# Designing a minibinder for molybdopterin synthase

The target is the catalytic subunit of bacterial molybdopterin synthase, an enzyme of molybdenum cofactor biosynthesis. Its site comprises an exposed β-strand, neighboring strands and loops, and a flanking helix.

Target sequence: MIQIAEMIQEIKSHPDFGKAGMVLAHNGVVRESSRDGRPVTGLTVHVNHGRLEELMAEYRSRAGIVEILIAIEEDKPLAVGDDVMAIVVAGDIRENVLATLEGLLNAVKAEVTSKTEHFTEGS

Starting binder, 65 residues: GLVIRKVGKGVWVVDVDAPNSPNPADRDFPHRFIITFYFDPDKLTDAEIEEELREFIRRLYGNVD

Predicted complex (target, then binder):
Amino acid sequence: MIQIAEMIQEIKSHPDFGKAGMVLAHNGVVRESSRDGRPVTGLTVHVNHGRLEELMAEYRSRAGIVEILIAIEEDKPLAVGDDVMAIVVAGDIRENVLATLEGLLNAVKAEVTSKTEHFTEGS
Amino acid sequence: GLVIRKVGKGVWVVDVDAPNSPNPADRDFPHRFIITFYFDPDKLTDAEIEEELREFIRRLYGNVD
Repeated sequence: MIQIAEMIQEIKSHPDFGKAGMVLAHNGVVRESSRDGRPVTGLTVHVNHGRLEELMAEYRSRAGIVEILIAIEEDKPLAVGDDVMAIVVAGDIRENVLATLEGLLNAVKAEVTSKTEHFTEGS
Repeated sequence: GLVIRKVGKGVWVVDVDAPNSPNPADRDFPHRFIITFYFDPDKLTDAEIEEELREFIRRLYGNVD
């Protein structure tokens, strides 16, 4: 289970955290939606781990980045209200941290994750 | 919609509802960002930080206002 507060504490324990001027944490949450007139009440996320490892190595090497943590709830059914994914970036200054999360988040959504939606009766 | 609020010294929360996101997968999900500044060499004002965060969100999700 993703716990964003624990991830933030973990990144603050990084040996180079003294170089960090900013921490940026992001999470996305499963919400109820509708497809073909039926509620989409859950989803399962699939992760291309090879691609994820490549992206993490690339983004961790960017100028000013201290550490990046990512957690994705993969290959299990998630209900409405569950966290899907969380990313925490620590880096030296605002510009480097914002640019890094922007690039990484877009790349992960485009190249790493895919979803299978579930249709269940609400209860 | 987009809500940017300062919740403490150097601490900001951004909540995004992005119905017009260029990525359809973003359109119906709430997105949250939690930002803590420990050091900002540019010494931006709160208004300048808010504008920077607004522009950051616009780059990710398109127009959310």

The binder's third strand pairs with the target's strand around V23 to N27, while its helix lies against target R94 to L105. All structures and binding outcomes here are computed, not measured. Each design mutates the best design so far and is compared with it.

## The paired strand and its loops

Problem: Design 1 changes F to I at position 29 and T to Y at position 36, both in the binder's strand. F29 rests on target L43, and T36 makes a backbone hydrogen bond with target V23. What happens?

Solution: It ranks better and becomes the best design so far. I29 packs against target G28 and V29, while Y36 keeps the backbone bond and covers target I8 and V23. Added nonpolar contact probably helps, though either mutation could be responsible.

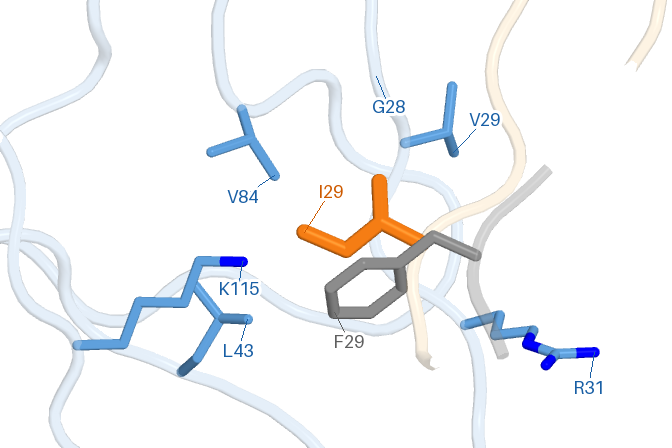
F to I at position 29 near target G28, V29 and L43, with the old side chain gray, the new orange and the target blue. Only one of the repeated predictions is pictured each time, with dashes for its possible hydrogen bonds; only those that persist from model to model count as bonds in the text.

Problem: Design 2 changes K to P at position 9 and D to N at position 28, both in loops. K9 has no lasting target contact; D28 touches target S33 near the like-charged E117. Does removing these charges matter?

Solution: The change is predicted to be neutral and is set aside. P9 makes no steady contact, and N28 hydrogen-bonds to target S33, E117 and the R31 backbone, without evident benefit.

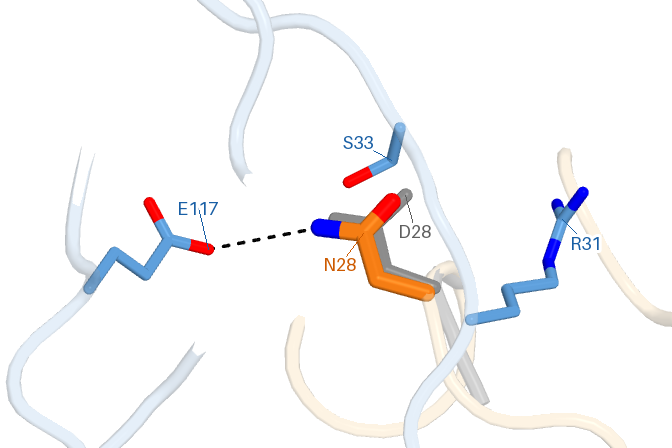
D to N at position 28 near target R31, S33 and E117.

Problem: Design 3 changes I to V at position 29 and L to H at loop position 44. I29 contacts target G28 and V29; L44 leans on target R94. How does it rank?

Solution: It ranks far worse. The valine keeps both contacts and H44 hydrogen-bonds to R94, but binder P41 leaves target I93 and binder D42 loses its salt bridge to R94. The loop may be disturbed.

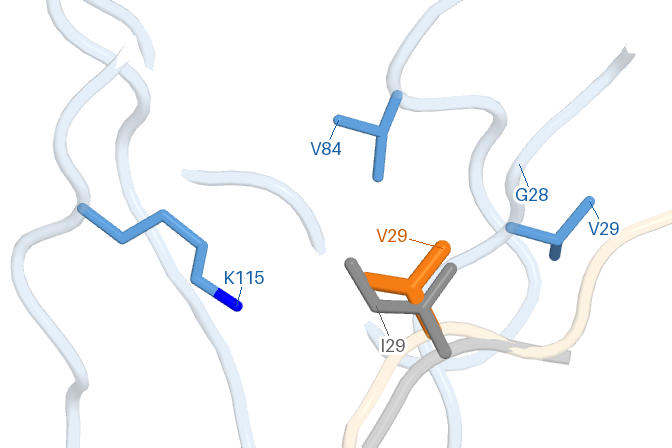
I to V at position 29 near target G28, V29 and V84.

Problem: Design 4 changes D to N at position 40 and L to N at position 44. Both loop residues meet target R94, by salt bridge and packing respectively. Can amides substitute?

Solution: The calculation disfavors them. N44 hydrogen-bonds to R94, but N40 has no steady contact, and binder P41 and D42 lose the same contacts as before. R94 seems to prefer acids plus a nonpolar neighbor.

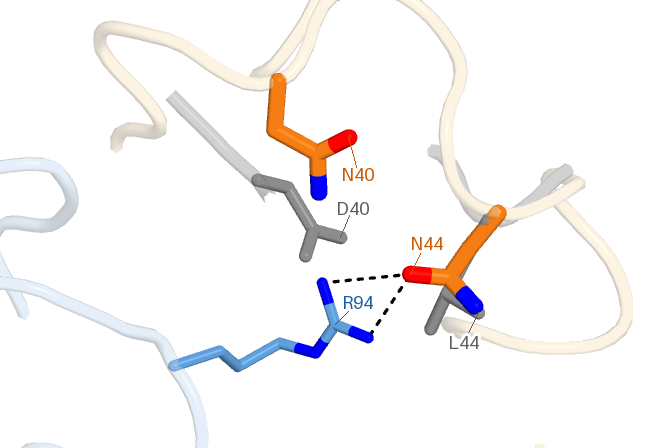
L to N at position 44 and D to N at position 40 beside target R94.

Problem: Design 5 changes F to A at strand position 37 and P to V at loop position 41. F37 packs against target M22 and R94, P41 against target I93. What follows?

Solution: By the model, it is less likely to bind. A37 only grazes the target strand, V41 makes no steady contact, and the binder shifts. Losing the ring may remove a support.

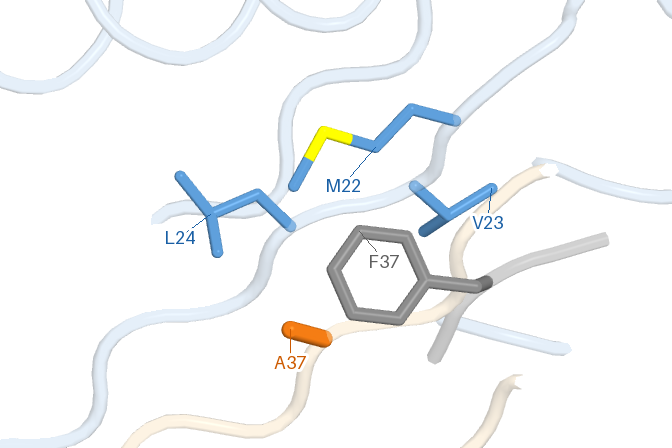
F to A at position 37 near target M22, V23 and L24, with the old binder overlaid on the new pose.

Problem: Design 6 changes P to D at position 19 and D to Y at position 28, both in loops. P19 has no regular target partner; D28 sits by target S33 and E117. What is the effect?

Solution: The ranking is about the same, so design 1 stays. D19 forms a salt bridge with target R31, and Y28 lies against target S33 and R35. These peripheral contacts may be too exposed to count for much.

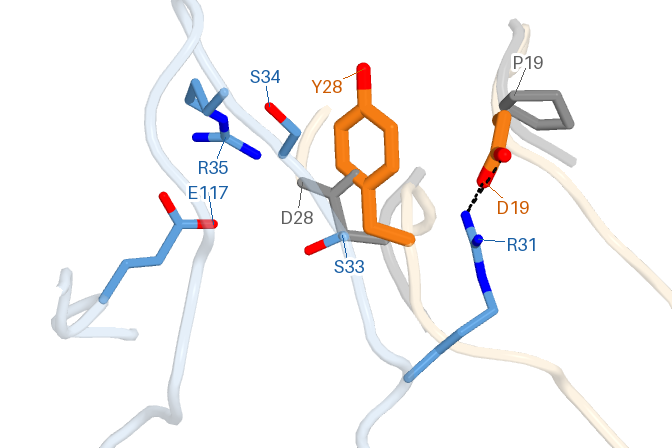
D to Y at position 28 and P to D at position 19 near target R31, S33 and R35.

## The helix and the strand beside it

Problem: Design 7 changes R to G at loop position 27 and L to A at helix position 60. R27 has a backbone hydrogen bond to target R31; L60 contacts target E102 and L105. Do smaller residues suit?

Solution: It is far inferior by the score, with no reliable placement on the target. Glycine may loosen the loop, and alanine probably cannot span the gap between helices.

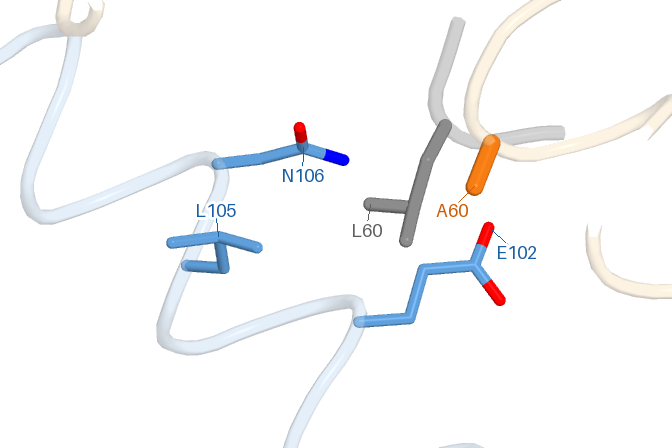
L to A at position 60 near target E102 and L105, overlaid on the earlier pose.

Problem: Design 8 changes F to H at strand position 33 and R to L at helix position 59. F33 nestles against target L24, H26 and L101; R59 forms a salt bridge with target E102. How does it fare?

Solution: The pair is predicted to be strongly deleterious, and the binding mode is uncertain. A polar ring among leucines and a lost charge pair are both plausible causes.

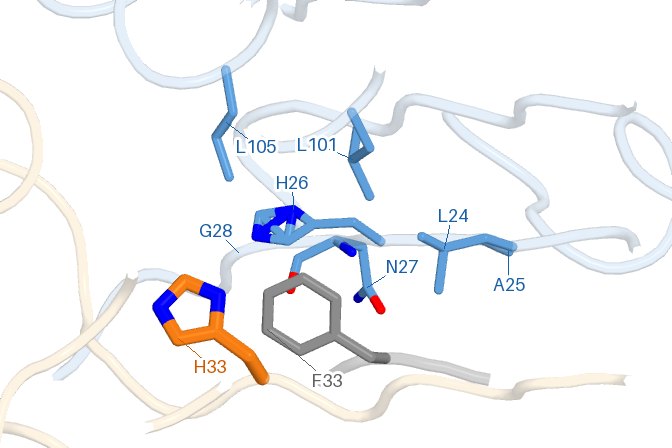
F to H at position 33 near target L24, H26 and L101, overlaid on the earlier pose.

Problem: Design 9 changes I to L at strand position 34 and F to L at helix position 56. I34 bonds to target A25 through the backbone; F56 covers target L98 and E102. Are the leucines interchangeable with them?

Solution: The design ranks far worse. L34 keeps the backbone bond, but L56 no longer reaches L98, and binder I35 and Y38 lose target M22. The smaller side chain at 56 may underfill the interface, and leucine favors strands less than isoleucine.

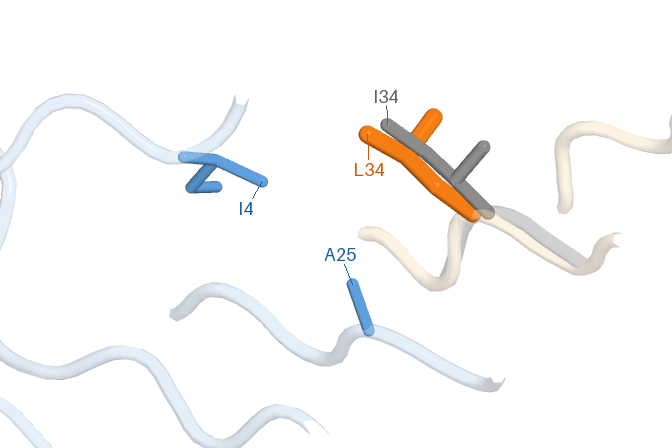
I to L at position 34 near target I4 and A25.

Problem: Design 10 changes E to D at position 52 and Y to N at position 61, both helical. E52 packs against target R94 and L98, forming a salt bridge with R94; Y61 brushes target H26, L105 and K109. What happens?

Solution: The calculation strongly disfavors it and finds no dependable pose. Both replacements are shorter and poorer helix formers, which may explain it.

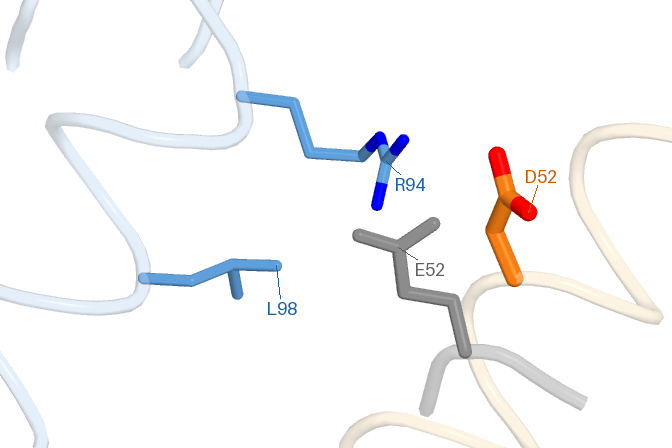
E to D at position 52 near target R94 and L98.

## The loops at both ends of the strand, and the helix

Problem: Design 11 changes P to A at loop position 19 and I to D at strand position 29. P19 lacks steady target contact; I29 lies on target G28 and V29. How does it compare?

Solution: The model finds it far less likely to bind and cannot place it confidently. A charge against that nonpolar patch is the likelier cause.

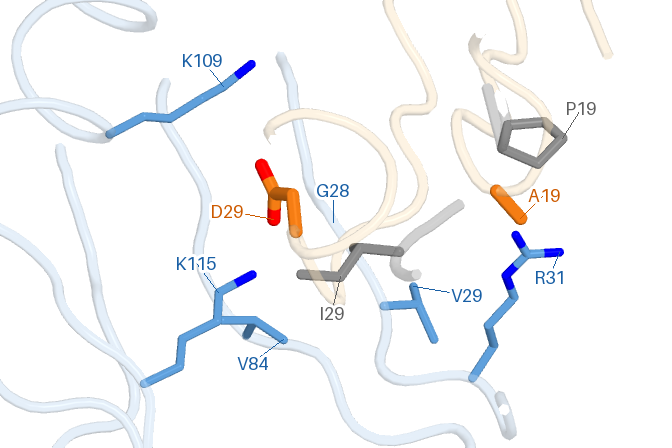
I to D at position 29 and P to A at position 19, with target G28, V29 and R31, overlaid on the earlier pose.

Problem: Design 12 changes A to W at loop position 25 and P to E at strand position 30. A25 makes a backbone hydrogen bond to target K115; P30 pairs with target V29 and touches target R31. What results?

Solution: It is superior by the score and becomes the best design so far. E30 keeps proline's contacts. W25 retains the backbone bond and packs against target V45, V84, M85, K109, T113 and K115. Filling this pocket plausibly helps, although E30 may contribute.

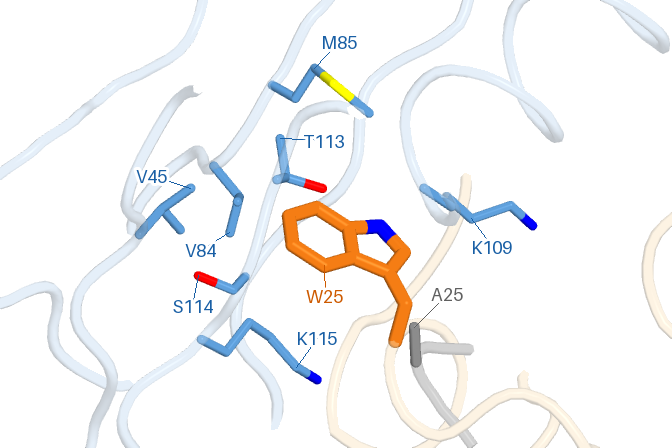
A to W at position 25 among target V45, V84, M85, K109, T113 and K115.

Problem: Design 13 changes E to P at position 30 and F to V at loop position 39. E30 meets target V29 and R31; F39 bonds to the backbone of target G21. How does it rank?

Solution: It ranks far worse. Both positions keep their contacts, but binder P24 and W25 lose backbone bonds to target K115, and binder D40 loses its salt bridge to target R94. Contacts at the mutated positions do not explain this.

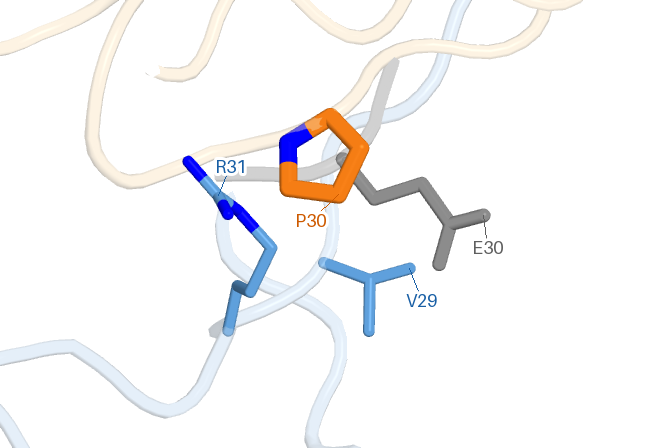
E to P at position 30 beside target V29 and R31.

Problem: Design 14 changes P to D at position 41 and E to D at position 52. P41 touches target I93; E52 meets target R94 and L98. What do aspartates do here?

Solution: They are predicted to be deleterious. D41 has no steady contact, and D52 keeps the salt bridge to R94 but loses the packing. Reach seems to matter alongside charge.

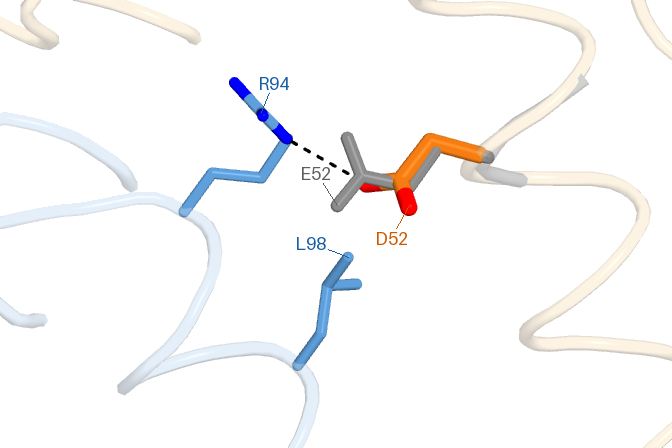
E to D at position 52 beside target R94 and L98.

Problem: Design 15 changes D to N at loop position 26 and R to P at helix position 59. The old residues form salt bridges with target K109 and E102, respectively. What follows?

Solution: It is far inferior by the score, without a trustworthy pose. Both charge pairs become impossible, and proline probably disrupts the helix.

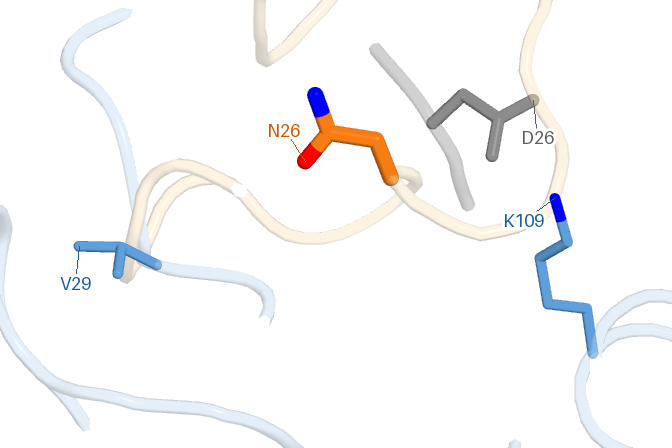
D to N at position 26 near target V29 and K109, overlaid on the earlier pose.

Problem: Design 16 changes K to P at position 9 and D to N at position 28, as design 2 did. K9 has no steady contact. D28 now bonds to target R31's backbone and forms a salt bridge with target K115, still near E117. What happens in this setting?

Solution: The calculation favors it, making it the best design so far. N28 keeps the backbone bond and hydrogen-bonds to both K115 and E117. An amide may suit these opposite charges now that K115 is engaged. P9 stays out of contact but could stiffen its loop.

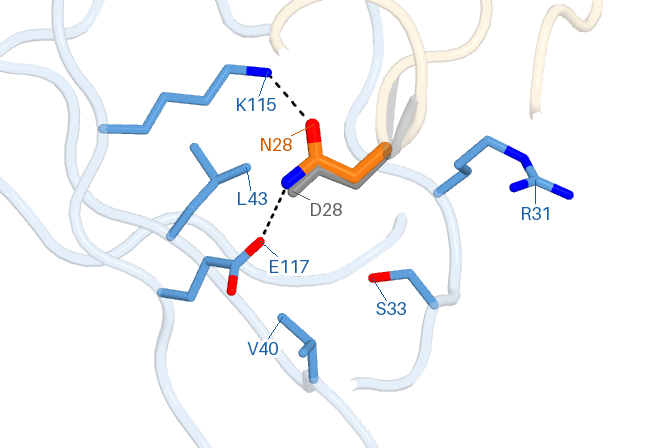
D to N at position 28 near target R31, K115 and E117.

Problem: Design 17 changes N to M at position 23 and P to N at position 41, both in loops. N23 skims target K109; P41 rests on target I93. How does it fare?

Solution: By the model, binding is less likely. M23 packs against target K109 and A110, but N41 scarcely reaches I93, and binder Y38 loses target M22. Proline's shape may matter more than the added contact.

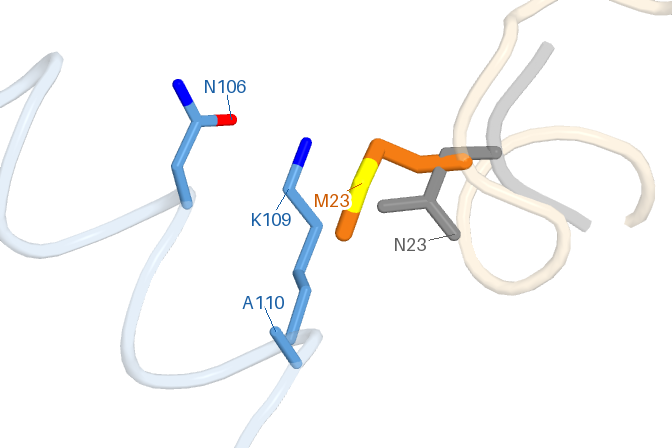
N to M at position 23 near target K109 and A110.

Problem: Design 18 changes F to Q at strand position 33 and E to R at helix position 52. F33 contacts target L24, H26 and L101; E52 contacts target R94 and L98. What is the effect?

Solution: It ranks worse. Q33 keeps L24 and H26 but loses L101, while R52 puts a positive charge beside R94. Lost packing and repulsion probably both contribute.

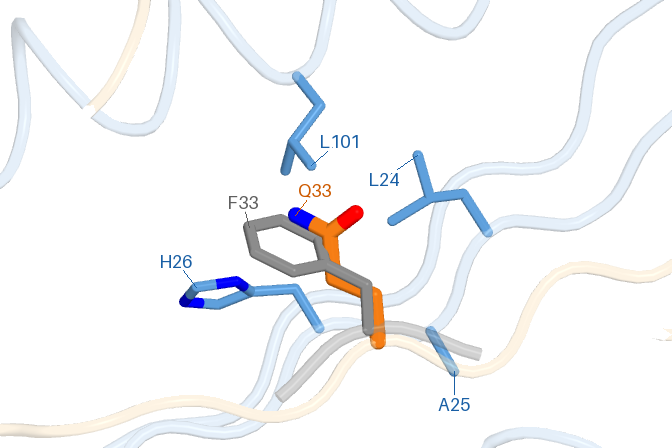
F to Q at position 33 near target L24, H26 and L101.

## What the target wants

Design 16 is the best overall and ranks far better than the start. It carries P9, W25, N28, I29, E30 and Y36.

Final sequence: GLVIRKVGPGVWVVDVDAPNSPNPWDRNIEHRFIIYFYFDPDKLTDAEIEEELREFIRRLYGNVD

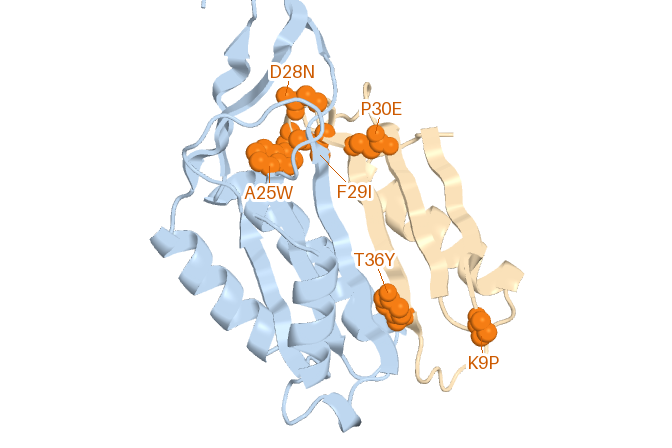
The final complex, with the target pale blue, the binder pale orange and changed side chains as orange spheres.

Because mutations come in pairs, single-position preferences are inferences. The predictions favor a binder strand paired along the target's G21 to V29, with nonpolar or aromatic side chains at binder positions 29, 33, 36 and 37. At one end, they favor tryptophan at 25 in the pocket by target V84 and M85, with a neutral amide at 28 between target K115 and E117. On the binder helix, they favor bulky nonpolar F56 and L60.

The favored designs also match the target's charges: binder D40, D42 and E52 around target R94, binder R59 at target E102, and binder D26 at target K109. Binder P41 and L44 supply nonpolar contact with target I93 and R94.

The predictions argue against charge at binder position 29, polar residues at 33 or 44, replacing P41, shortening or reversing the acid at 52, and shrinking the helix's packing residues or putting proline among them.